Interviewer: The target is a DUF3782 domain-containing protein from Thermogladius: MSSEPVEGEARDPLAHEIQELKLKVGEISDRLDVLSRATMDMKADISKLSSGLESLQREVYKLSESFGHIVEDIARSVLPSILFTKMGVSVESLERRFFELDGKTVEVDIYGLGKRLAEGEAVVVVGEAKARIHGEDVRLFHEKAQRILGHNGCVGDPVLVMYGLYLHPTAIEEAKKRGVSLISPYLELVKLKAPNGGLTGHSQQG

The starting nanobody, numbered sequentially along its chain, is: EVQLVESGGGVVQPGGSLRLSCVASRIDDDIGRMAWYRQTPGNQRDWLATIVLSGSTNYADSVKGRFTVSRDNAKNTVYLQMNSLRPEDTALYYCRDSFDDYWGQGTLVTVSS

The two are predicted to dock like this:
């Protein structure tokens, strides 16, 4: 006895519609699986890019910090010659130094003892190096230097200098007000003799 | 070129006070960073005080608390107020343009009984 049912499905409109829906649901399911895998791959890619961006940010920070140290090293290396030729100040060495002020440690990039050549007067040199110097940088440096000089005392007429690769016009104005010498590779050759007349270059008959 | 003329020196008793003035001529409007020095017989010029254009000051330890430097930019004049004077303060007092190395002729201060 065969229990094969003769197909009534070909004549049953509900059975046909149900079968068509099953096929469409299957196709939608397959497309959802493909989309789900694509979405998961994109999430993995975004995670890798986010991690790569964080790593790159760390490397940029390290480079920026290393560049700052290079500018400081250059300043300490070249400033003794510039102080001698342009400002009549002889120093043996310039170094980083730390001070205890009001219970806090204050760091100075450039510190040394020297002499004014004309008088043999002992002087203190205090300085800072930055790649780019704006007027606020000059103000903050001057305030820090004055605190150090007020606490430690002054040996002679102190020498305040800033070394930078770029000098913003606001820095020049602030330096004149505060008696800070600004030095750069470019300006030192031409313009930073002294606020009193070196900038004009017209030192003839007074 | 800047010409500097000091005045206000004289004879004073120990513990007294004296005010020195330094007038700068305006050759090119260059009055900026100014300093006071003194010289005793024996050829040593000692730095005393500095004042910058903004009015900030620095003092030698030997005079800190007794001497005060000030300026009047409208008159191109820098002052040194000396208080609690001692015989050791007897000297020739100079003002100086610190950047261009101009000096005045000096004014004599004598502190004696």

Designer: Every structure and binding effect here comes from computed predictions of the complex, not from measurement.

Interviewer: Is the binder mutant with Ile27Phe and Arg33Tyr an upgrade or a downgrade?

Designer: A large predicted downgrade, with no reliable binding position. In CDR1, Ile27 has no steady contact, but Arg33 forms a salt bridge with target Asp157 and a hydrogen bond to the target's Pro158 backbone. Losing that charge is the likelier cause, though the mutations come together.

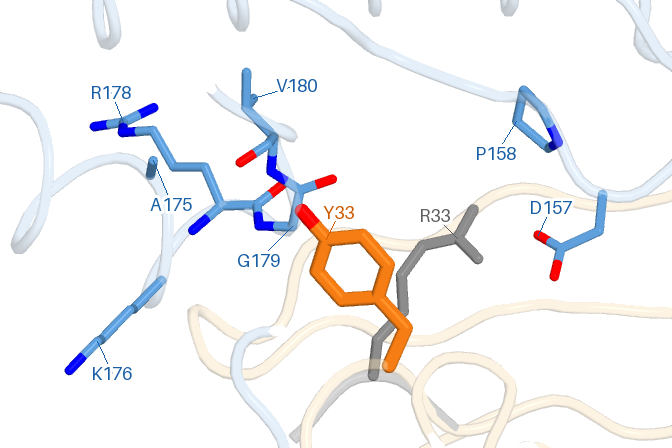
Arg33Tyr is overlaid on the earlier pose, old side chain gray and new orange, with target residues including Asp157 and Pro158 in blue. Each close-up shows one of several predicted models, with close polar atoms joined by dashes; a bond that most other predictions lack is treated as absent in the text.

Interviewer: Which direction does affinity move with Arg33Glu alone?

Designer: Sharply downward in the prediction, and the complex becomes uncertain. Glutamate would put a negative charge beside target Asp157, plausibly turning attraction into repulsion. Arg33 stays.

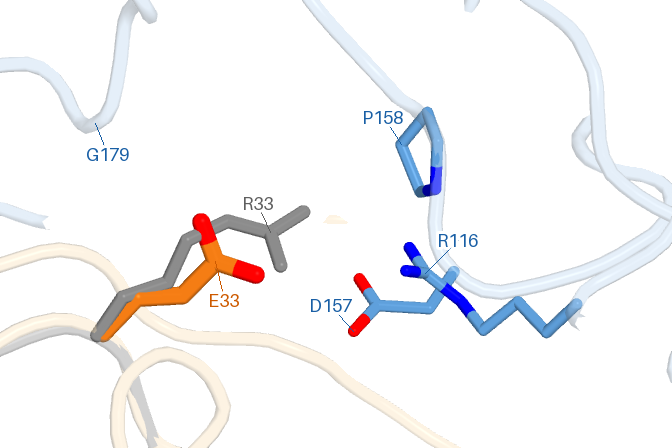
Arg33Glu is overlaid on the earlier pose near target Arg116, Asp157 and Pro158.

Interviewer: Does Phe99Ile make the association less stable?

Designer: No, it is predicted to become more stable. This CDR3 position trades contact with target Pro195 for contact with Lys193. The smaller, branched side chain may fit better along lysine's hydrocarbon stem. This mutant becomes the running best.

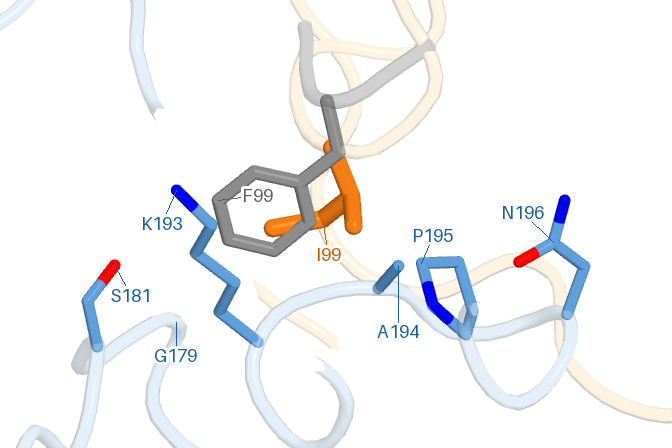
Phe99Ile is shown with target Lys193, Ala194 and Pro195.

Interviewer: Is adding Thr50Gln and Asp100Leu an upgrade or a downgrade?

Designer: A large computed downgrade, leaving no dependable pose. Thr50 in CDR2 sits against target Asp157 and hydrogen-bonds to it, while Asp100 in CDR3 has no steady partner. The longer glutamine may disrupt that fit, but neither mutation is tested alone.

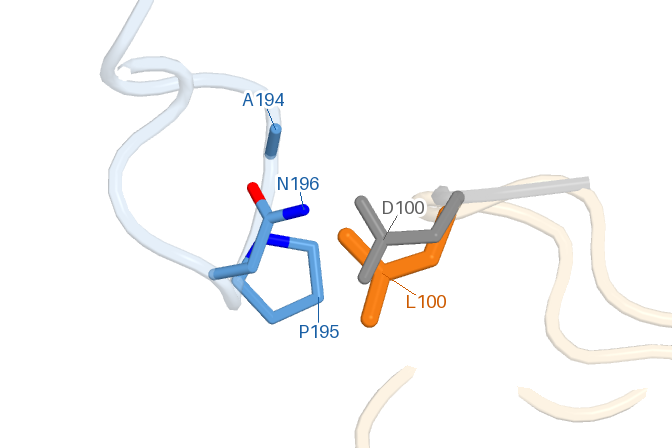
Asp100Leu is overlaid on the earlier pose near target Ala194, Pro195 and Asn196.

Interviewer: Which way does affinity go with Val52Thr?

Designer: Downward, as modelled. Val52 in CDR2 touches target Arg178 and Gly179. Threonine keeps only the Arg178 contact, and binder Ser56 loses its hydrogen bond to target Gln146. Valine and threonine are similar in shape, so the added polarity may be responsible.

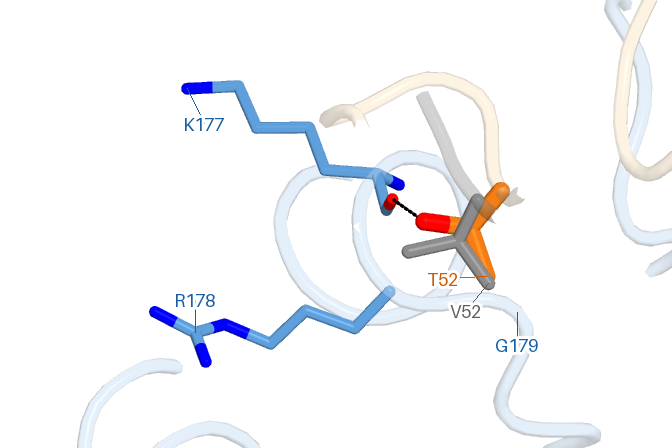
Val52Thr is shown with target Lys177, Arg178 and Gly179.

Interviewer: Does Ser56Val destabilize the association?

Designer: Yes, severely in the prediction, and the binder cannot be placed reliably. Valine lacks the hydroxyl through which this CDR2 serine bonds to target Gln146, and its branching may also crowd the site.

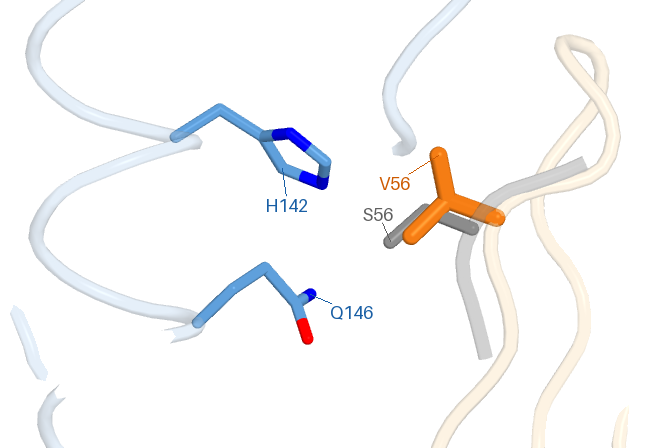
Ser56Val is shown with target His142 and Gln146.

Interviewer: Is Ser56Gln with Tyr59Val an upgrade or a downgrade?

Designer: A large predicted downgrade, again without a trustworthy pose. Glutamine can hydrogen-bond, but may be too long to replace serine beside target Gln146. Binder Tyr59 only grazes target Cys154, though its replacement could also contribute.

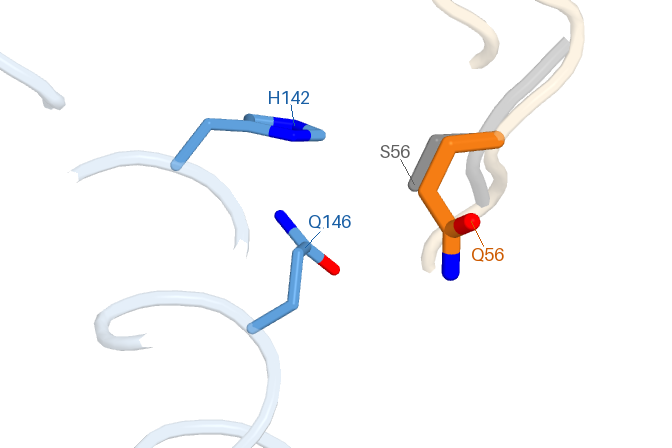
Ser56Gln is shown with target His142 and Gln146.

Interviewer: Where does affinity move with Ser54Ala and Asp101Asn?

Designer: Upward, by the prediction. In CDR2, alanine preserves serine's packing and backbone hydrogen bond with target Lys177, neither of which needs the hydroxyl. In CDR3, asparagine removes a negative charge near target Glu119 and just brushes target His202. Relieved repulsion is plausible, although the effects aren't separated. Both mutations join the running best.

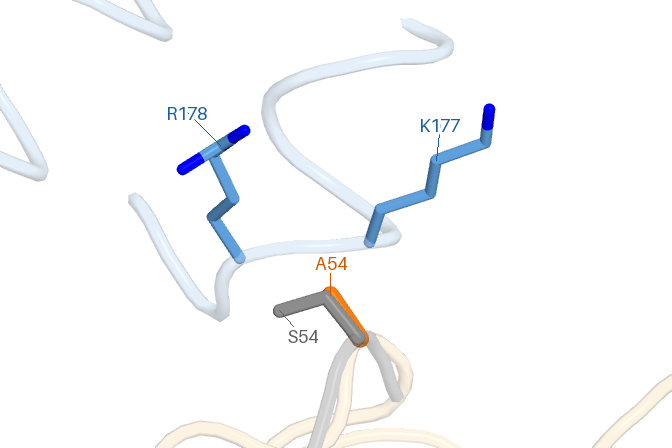
Ser54Ala is shown with target Lys177 and Arg178.

Interviewer: Do Gly32Ser and Asn58Leu make the association less stable?

Designer: No, predicted stability rises, and both carry forward. In CDR1, where glycine has no steady contact, Ser32 rests against target Lys176 and hydrogen-bonds to the backbones of Lys176 and Gly179. In CDR2, Leu58 gives up a hydrogen bond to target Gln146 but lies against Gln146, Leu149 and Pro158.

The pose also shifts. Binder Arg96 gains a salt bridge to target Glu121, binder Ile99 meets target Leu192, and binder Trp47 leaves target Pro158. Neither mutation can take sole credit.

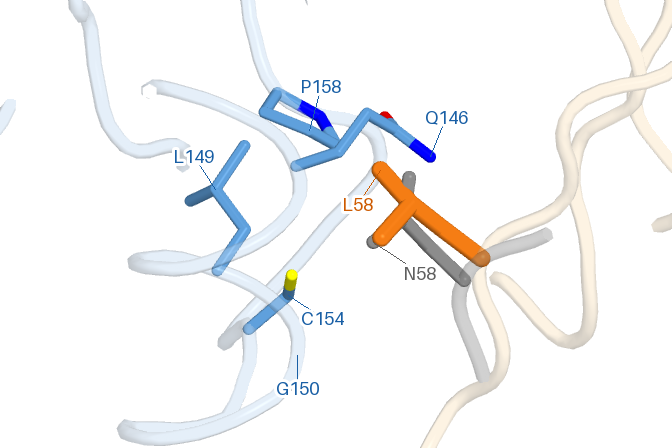
Asn58Leu is shown with target Gln146, Leu149 and Pro158.

Interviewer: Is Asp30Pro an upgrade or a downgrade?

Designer: Neither; it is a predicted sideways move. This CDR1 aspartate only skims target Lys176, and proline makes no lasting contact, so little seems at stake. The running best keeps Asp30.

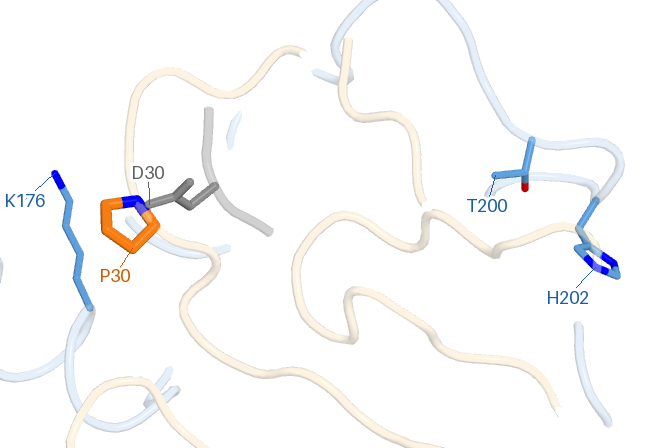
Asp30Pro is shown with target Lys176, Thr200 and His202.

Interviewer: Which direction does affinity take with Asp29Tyr and Ser98Tyr?

Designer: Steeply downward, as computed, with no convincing placement. Asp29 in CDR1 lies against target Lys193 and Ala194, while Ser98 in CDR3 hydrogen-bonds to target Asp157. A bulky ring might not fit at one or both sites.

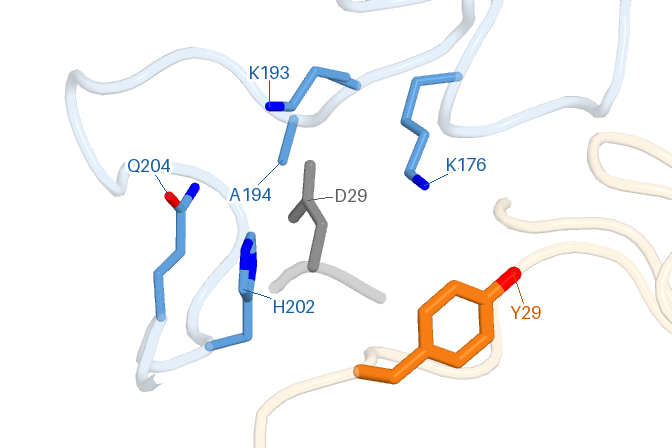
Asp29Tyr is overlaid on the earlier pose near target Lys176, Lys193 and Ala194.

Interviewer: Do Asp29Ser and Ala54Val destabilize the association?

Designer: No, modelled stability is about the same. Binder Val54 keeps the backbone bond to target Lys177 and adds contact with Arg178. However, binder Ser29 loses touch with target Lys193 and Ala194, and binder Ser32 loses its bond to target Gly179. Gains and losses may cancel, and neither mutation is kept.

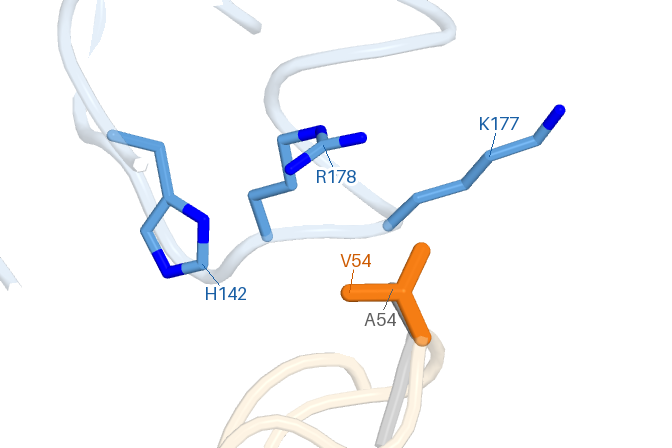
Ala54Val is shown with target His142, Lys177 and Arg178.

Interviewer: Is Leu53Met with Leu58Asn an upgrade or a downgrade?

Designer: Neither, in the prediction, so the running best stands. In CDR2, Met53 preserves leucine's contacts with target Lys176 and Lys177, including the backbone bond. Binder Asn58 regains its hydrogen bond to target Gln146 and touches Cys154 instead of Leu149 and Pro158. That hints that Ser32 matters more in the earlier pair, although Met53 complicates the comparison.

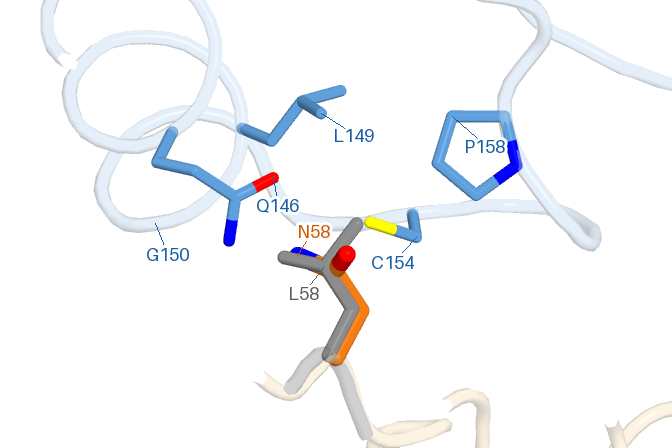
Leu58Asn is shown with target Gln146, Leu149, Cys154 and Pro158.

Interviewer: Which way does affinity move with Ile31Gly and Asn101Glu?

Designer: Downward, as predicted. Neither original binder residue has a steady contact, nor does Gly31, and Glu101 only brushes target Met87, Leu199 and Thr200. Binder Ser32 loses its bond to target Gly179, but that also happens in a neutral mutant. The contacts leave this unexplained; a looser CDR1 or the restored negative charge might contribute.

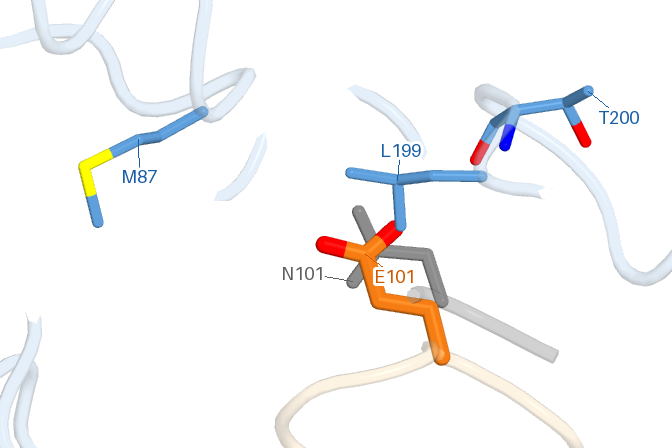
Asn101Glu is shown with target Met87, Leu199 and Thr200.

Interviewer: Does Val52Thr make the association less stable in the current running best?

Designer: Yes, computed stability falls again. Both side chains touch target Arg178, so no lost contact accounts for it. The repeat suggests that this position prefers a nonpolar group.

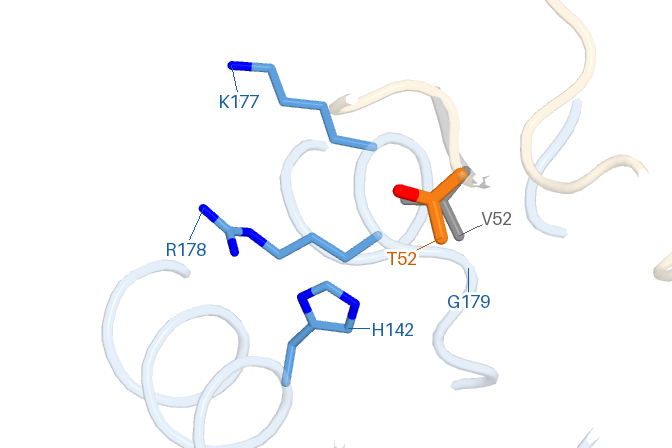
Val52Thr is shown with target His142, Lys177, Arg178 and Gly179.

Interviewer: Is Asp29Ser with Arg33His an upgrade or a downgrade?

Designer: A large predicted downgrade, with the pose unresolved. Histidine is shorter and mostly uncharged, a poor substitute for arginine against target Asp157, Pro158 and Gly179. Asp29Ser risks the contacts with target Lys193 and Ala194, but is tolerated alongside Ala54Val, so suspicion falls on Arg33His.

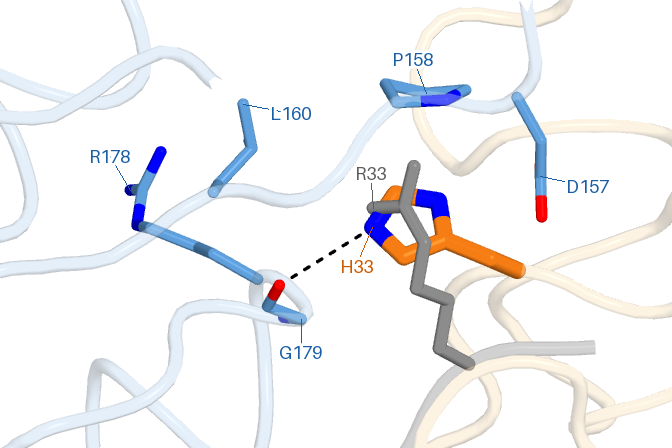
Arg33His is shown with target Asp157, Pro158 and Gly179.

Interviewer: Where does affinity go with Val52Gln and Arg96Lys?

Designer: Far downward in the prediction, with no credible arrangement. Glutamine brings length and polarity beside target Arg178. In CDR3, lysine keeps the charge but lacks arginine's broad tip, which may be needed to bridge target Glu119 and Glu121. Either mutation could be responsible.

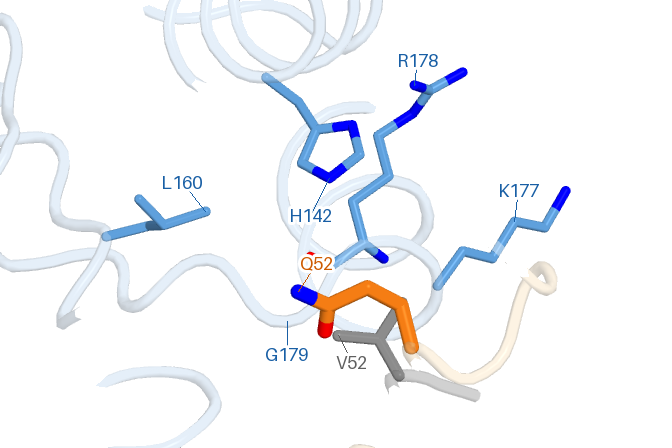
Val52Gln is shown with target Leu160, Lys177, Arg178 and Gly179.

Interviewer: Which design is best overall?

Designer: The one carrying Gly32Ser, Ser54Ala, Asn58Leu, Phe99Ile and Asp101Asn. It is predicted to bind far better than the start, with a confidently modelled interface: EVQLVESGGGVVQPGGSLRLSCVASRIDDDISRMAWYRQTPGNQRDWLATIVLAGSTLYADSVKGRFTVSRDNAKNTVYLQMNSLRPEDTALYYCRDSIDNYWGQGTLVTVSS

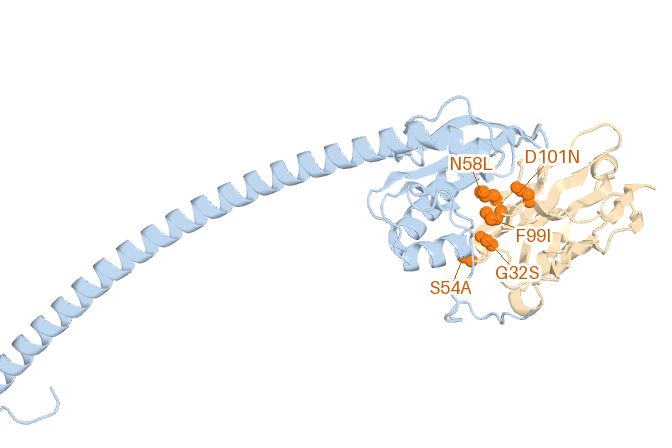
The final complex shows the target in pale blue, the binder in pale orange and the mutated side chains as orange spheres.

Interviewer: What does this target want from a binder?

Designer: The predictions favor surrounding target Asp157 with binder Arg33 and the small hydroxyl residues Thr50 and Ser98. Target Glu119 and Glu121 are met by binder Arg96 and the framework aromatics Tyr37 and Trp103, with a neutral residue apparently preferable at binder position 101.

Along target Lys176 to Gly179, they favor hydrogen bonds to the backbone from binder Ser32 and the main chain at 53 and 54, plus a nonpolar valine at 52. Binder Trp47, Leu58 and Ile99 supply packing, though asparagine also appears acceptable at 58. Serine is favored at 56, even though its bond to target Gln146 is not evident in the final model.

The changes to avoid in the binder are replacing Arg33, adding polarity at 52 and enlarging Ser56. Bulk at 50 or 98 and lysine at 96 also look risky, but that evidence comes only from paired mutations.